# Editing a minibinder against a Pseudoalteromonas c-type cytochrome

The target was a c-type cytochrome from an unclassified Pseudoalteromonas.

Target sequence: MNKELVSNADNGKTLYVQHCASCHQLDGQGLYPNNTYMFPAIAGSQSFNDGAGMARTYTAAAFIKGNMPLGQEGMLTEQQAVDIAYYFSHLERPIFANKADDWPKGDAPKDVRR

Starting binder sequence: SEAERKYRFVKGIVEELLDEFIEEVKDEFSEKQILDLKHQAMGALLVISDRISKAATEEELRKIARKIAERQKQQFLLFNSPN

Predicted starting complex, target first:
Amino acid sequence: MNKELVSNADNGKTLYVQHCASCHQLDGQGLYPNNTYMFPAIAGSQSFNDGAGMARTYTAAAFIKGNMPLGQEGMLTEQQAVDIAYYFSHLERPIFANKADDWPKGDAPKDVRR
Amino acid sequence: SEAERKYRFVKGIVEELLDEFIEEVKDEFSEKQILDLKHQAMGALLVISDRISKAATEEELRKIARKIAERQKQQFLLFNSPN
Repeated sequence: MNKELVSNADNGKTLYVQHCASCHQLDGQGLYPNNTYMFPAIAGSQSFNDGAGMARTYTAAAFIKGNMPLGQEGMLTEQQAVDIAYYFSHLERPIFANKADDWPKGDAPKDVRR
Repeated sequence: SEAERKYRFVKGIVEELLDEFIEEVKDEFSEKQILDLKHQAMGALLVISDRISKAATEEELRKIARKIAERQKQQFLLFNSPN
């Protein structure tokens, strides 16, 4: 994944609605039939916290580029994957309380959440 | 049908691979997280059922199963582990 790519949140939202929302829903809450997740929540209180690997823009972009949309892998460019990843990963989600402890020397990667 | 046979073959391998993974990590994650992994893996198999039906050989079916199991493990860890 090219970490020099600069995210565009507006384009990310547009692409999310077009390609991702049918499974993950417009609000990112996932699809929850019969008390289990078929497609996981990627935003909100039932989603991963902001310390998870998927909350990091370039980590999420790499997964999306290779693996999403499921069954249609490869349709997204690297830039599109970065834009989508930035958009949904910055939607509201649970807070990881001990983020400061992960990088005690202040050498955190640039896509780590505050 | 042949498509059903191929689907069940892939499903069995994926379940076996995920059960092995679950045994390795079950003490680190909640029962709900593990249940969600299993259900999401079955959802993934349904989405790719056409790809499974088009496989011509047993080795192709095994490759599909290994790739999906690895994808589901990667997704699980990215969602549920700090990085």

All structures and outcomes here were predicted by computation, and none was measured.

1. Once Q40N was made, the predicted interaction with the target was strengthened, and the variant became the incumbent. On binder helix 2, glutamine had touched target P40, while the shorter asparagine also met target M38. Binder H39 gained a backbone hydrogen bond with M38, although binder F79 lost contact with target I42. The shorter side chain may have helped the helix settle against the M38 loop.

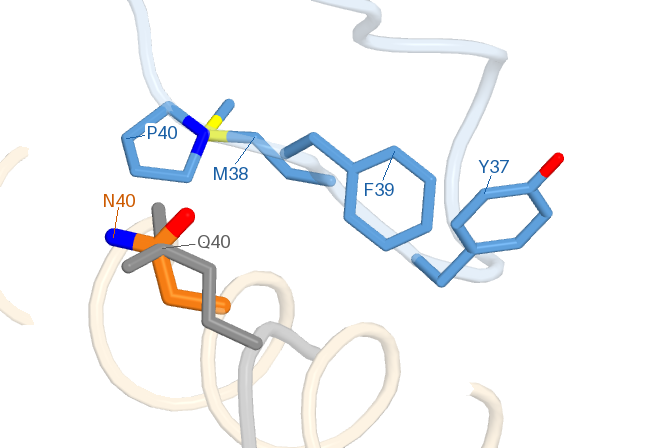
Q40N, with the old side chain in gray, the new one in orange, and target Y37, M38, F39 and P40 in blue. Each close-up shows one of several predicted models, with close polar atoms joined by dashes; the description keeps to bonds found in a majority of the models.

2. Due to H39L and R71V together, the modelled interaction was reinforced, and both were carried forward. On helix 2, leucine kept histidine's contacts with target T36, Y37 and M38 but not N35. On helix 3, valine still met target F63 and N67, giving up M68, L70 and a hydrogen bond to the N67 backbone. Binder R51 and K67 gained hydrogen bonds to target G71 and N67, respectively. Neither edit could be credited alone.

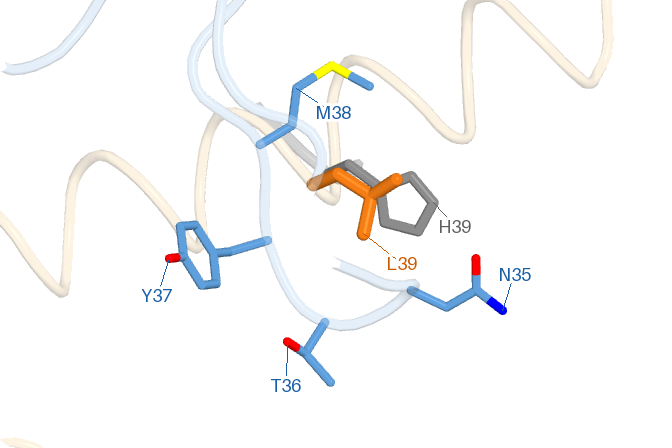
H39L beside target N35, T36, Y37 and M38.

3. G43A and V71A left the binder's predicted hold as it was, and the incumbent stayed. On helix 2, alanine rested against target Y37, M38 and F39, which glycine had only grazed, and binder A44 picked up target L70. Binder A71 lost target F63, binder N40 lost target M38, and binder K67 lost its hydrogen bond to target N67. These changes may have been minor or may have offset each other.

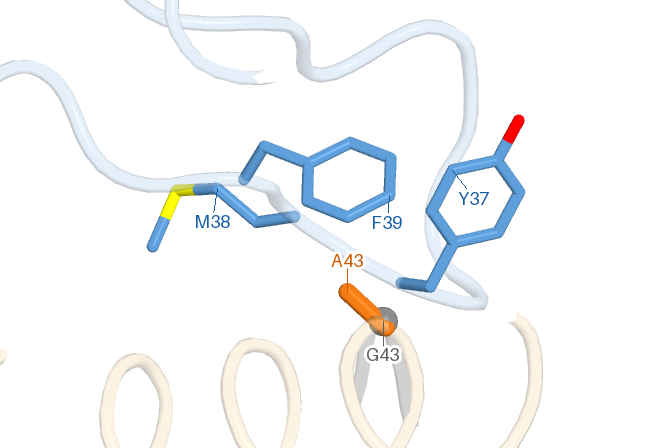
G43A beside target Y37, M38 and F39.

4. The binding prediction for Q74E was no change, and the edit was not kept. Like glutamine, glutamate on helix 3 lay against target F63 and hydrogen-bonded to target N67. Its similar shape apparently preserved both contacts despite the added charge.

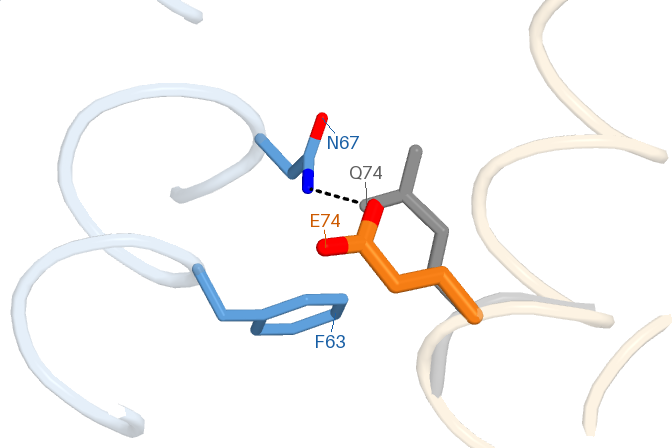
Q74E with target F63 and N67.

5. Following I48V and F79G, the target was predicted to be bound far worse than by the incumbent, and the pair was dropped. Binder I48 on helix 2 had touched target L70, and binder F79 on helix 3 had nestled among target P40, I42, F48 and M54. The variant could not be placed reliably. Removing a ring from that hydrophobic cluster seemed the likelier cause, but this round did not separate the edits.

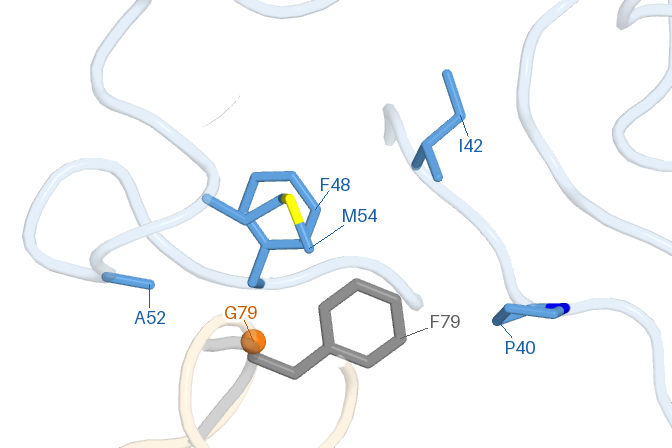
F79G among target P40, I42, F48, A52 and M54.

6. According to the prediction, the G43A variant bound no differently from the incumbent, which was retained. The new methyl group turned glancing contacts with target Y37 and F39 into packing, while binder N40 again lost target M38. Read alongside round 3, this suggested that V71A had also cost little.

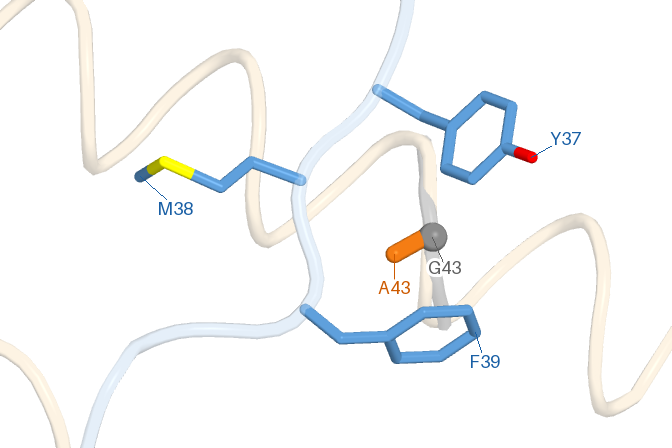
G43A alone, near target Y37, M38 and F39.

7. Once N40S was made, the computed interaction was preserved, and the incumbent stood. Asparagine had packed against target M38 and P40, whereas serine scarcely reached either. The gain in round 1 may therefore have owed more to removing glutamine's length than to any contact made by asparagine.

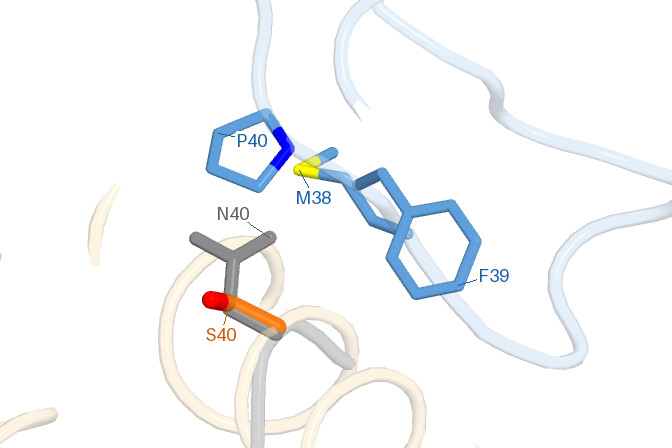
N40S next to target M38, F39 and P40.

8. With I48V alone, the predicted interaction was undisturbed, and the edit was set aside. Valine, one carbon smaller, still reached target L70. This pointed to F79G as the main source of the loss in round 5.

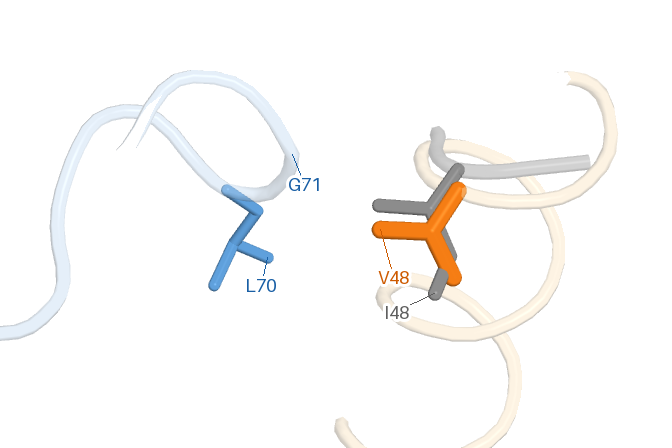
I48V near target L70 and G71.

9. V47E and K67E left the modelled hold far looser than the incumbent's, and both were discarded. Binder V47 on helix 2 had leaned on target F39, and binder K67 on helix 3 had hydrogen-bonded to target N67. No trustworthy arrangement emerged for the variant. A charge beside an aromatic ring could have been costly, as could the loss of lysine's hydrogen bond, but their shares were unknown.

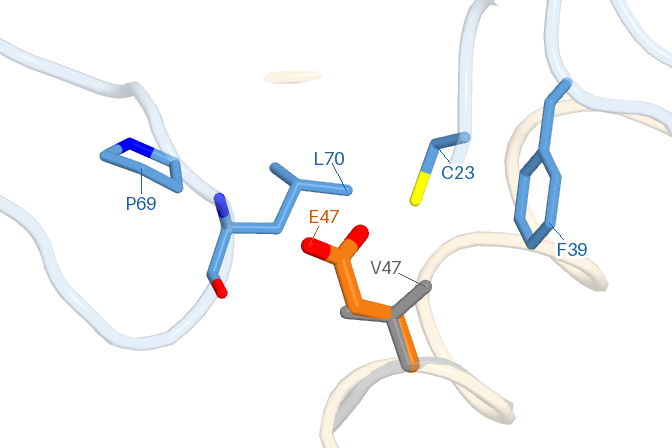
V47E, overlaid on the earlier design's pose, with target C23, F39, P69 and L70.

10. The binding prediction for F79Y was a large loss, so phenylalanine stayed. Tyrosine kept target P40, F48 and M54, lost I42, and formed a hydrogen bond to the backbone of target A41. That bond probably could not repay the cost of fitting a polar hydroxyl into a snug hydrophobic pocket.

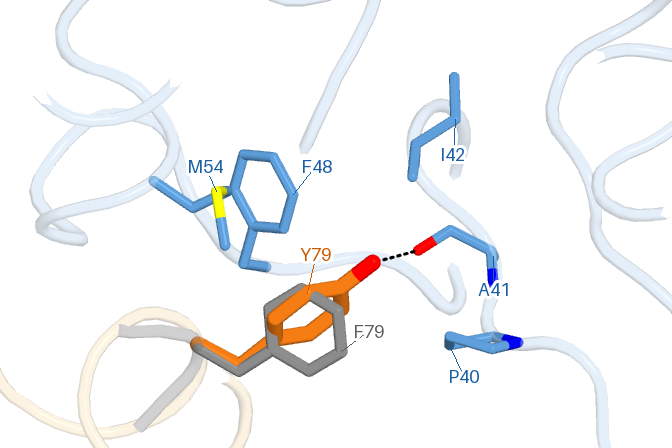
F79Y among target P40, A41, I42, F48 and M54.

11. Following L46E, the target was expected to be bound about as well as by the incumbent, which remained. Glutamate on helix 2 lay against target Y37 as leucine had, though binder N40 lost target M38. The position may have been open enough for the carbon chain to touch the ring while the charge stayed in water.

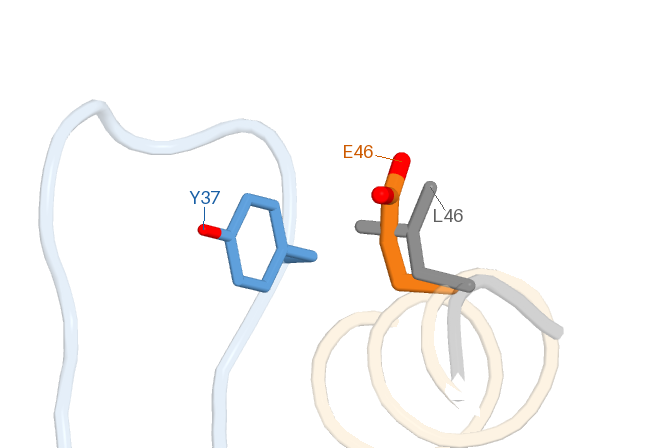
L46E beside target Y37.

12. According to the prediction, the variant with L39W and L78I bound far worse than the incumbent, and it was dropped. Tryptophan kept leucine's contacts and added target Y32 and N35, with a hydrogen bond to Y32. On helix 3, isoleucine kept target G53, M54 and F63, including backbone hydrogen bonds to the first two, but lost T59. Either tryptophan's bulk or isoleucine's branching near the backbone might have strained the fit despite the added contacts.

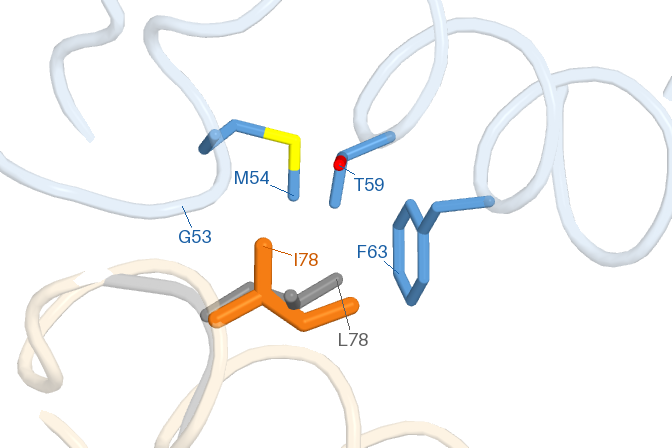
L78I with target G53, M54, T59 and F63.

13. Once R51K was made, the predicted interaction was strengthened, and this variant became the incumbent. Arginine on helix 2 had touched target G71, hydrogen-bonded to its backbone and formed a salt bridge with target E73. Lysine only brushed those residues, so the contacts did not explain the gain.

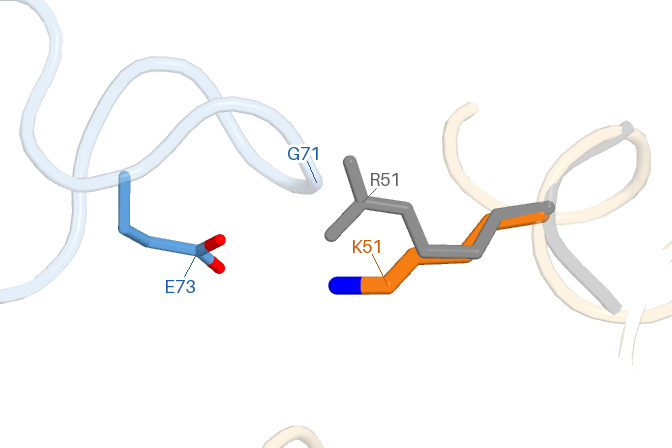
R51K near target G71 and E73.

14. Due to V47N, the modelled interaction was severely undermined, and valine was retained. Asparagine still touched target F39, so the likely cost was burying a polar amide against a nonpolar ring. This also made V47E a plausible contributor to the loss in round 9.

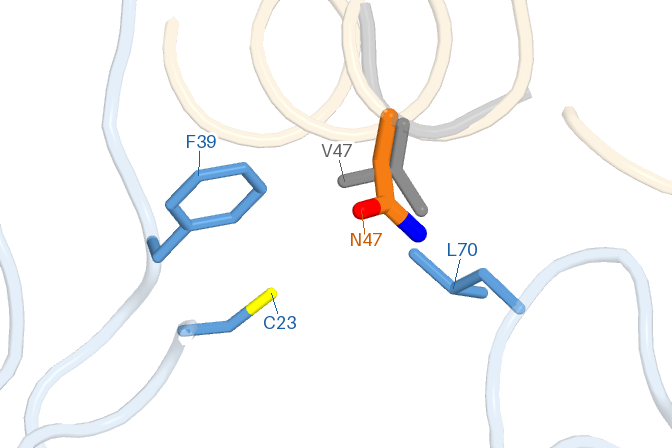
V47N with target C23, F39 and L70.

15. V71N left the predicted hold far looser than the incumbent's and was rejected. Asparagine traded valine's packing against target F63 and N67 for a hydrogen bond to the N67 backbone, and binder K67 lost its own bond to that residue. The alanine variant in round 3 had shed both F63 and the K67 bond without evident harm, so asparagine's polarity or the lost N67 packing seemed a better explanation.

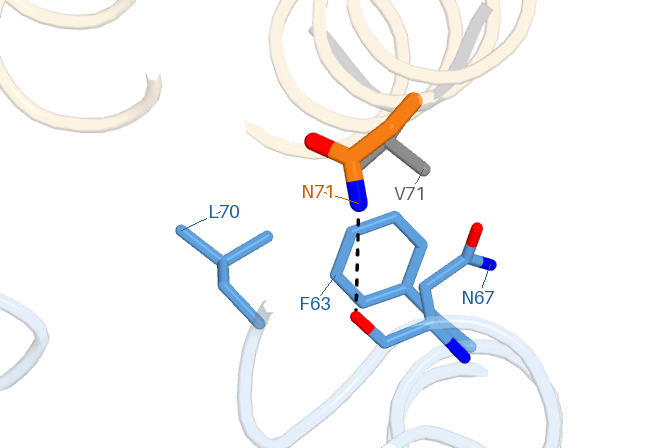
V71N beside target F63, N67 and L70.

16. The binding prediction for G43I was a large loss, and glycine stayed. Glycine had sat just within reach of target Y37, M38 and F39, and the variant had no dependable placement on the target. Since alanine had been tolerated, the gap probably had room for a methyl group but not a large branched side chain.

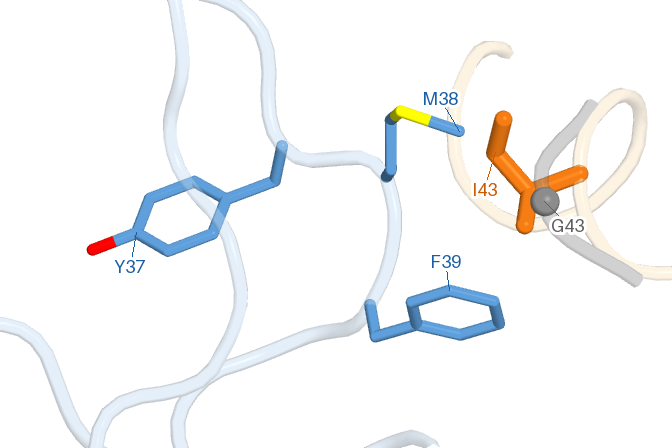
G43I beside target Y37, M38 and F39.

17. Following L39H and N40Q, which restored two starting residues, predicted binding was far worse than the incumbent's, and neither was kept. Histidine touched only target T36, losing Y32, Y37, M38 and the backbone hydrogen bond to M38. Glutamine kept target P40 but exchanged M38 for Y37. Binder D36 lost target M38, binder M42 lost target Y37, and binder L46 moved from Y37 to M38. Together the edits appeared to shift helix 2 against this loop.

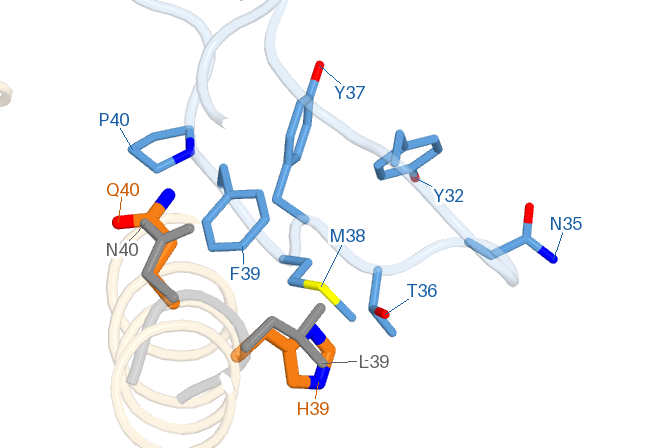
L39H and N40Q with target Y32 and N35 through P40.

18. According to the prediction, the F79V variant bound worse than the incumbent, and it was not adopted. Valine reached target F48 and M54 but no longer P40 or I42. Binder L78 stopped packing against target G53, while binder N83 gained target R56. Valine was nonpolar but probably too small to fill the pocket.

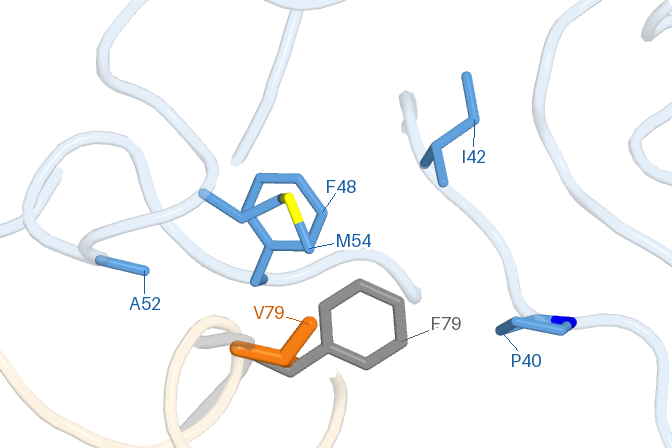
F79V among target P40, I42, F48, A52 and M54.

The best design overall came from round 13 and carried H39L, Q40N, R51K and R71V. It was predicted to bind far better than the starting design, with a confidently modelled interface.

Final binder sequence: SEAERKYRFVKGIVEELLDEFIEEVKDEFSEKQILDLKLNAMGALLVISDKISKAATEEELRKIARKIAEVQKQQFLLFNSPN

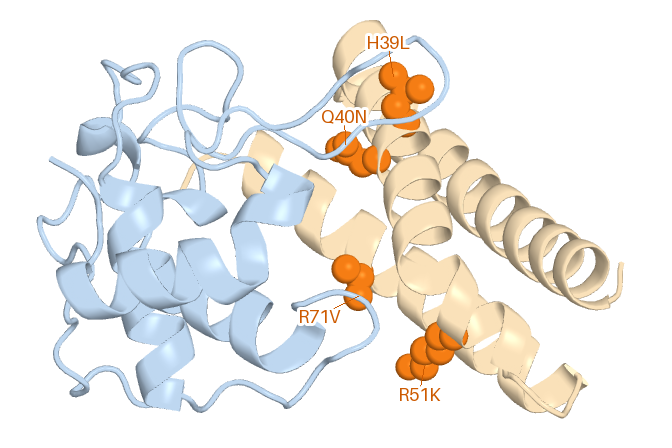
The final complex, with the target in pale blue, the binder in pale orange, and side chains changed from the start as orange spheres.

On binder helix 3, the predictions favored phenylalanine at 79 for the pocket of target P40, I42, F48 and M54, and a small nonpolar residue at 71 beside target N67. Binder L78, never edited alone, supplied packing and backbone hydrogen bonds at target G53 and M54. On helix 2, they favored leucine at 39 paired with asparagine or serine at 40 along the target's M38 loop, glycine or alanine at 43, valine at 47 against target F39, and lysine over arginine at 51. Glutamate at binder position 46 or 74 and valine at 48 were tolerated. The predictions argued against polar replacements at 47, 71 and 79, a smaller side chain at 79, bulk at 43, and L39W combined with L78I. Against this target, matching size and nonpolar character appeared to matter more than adding side-chain hydrogen bonds.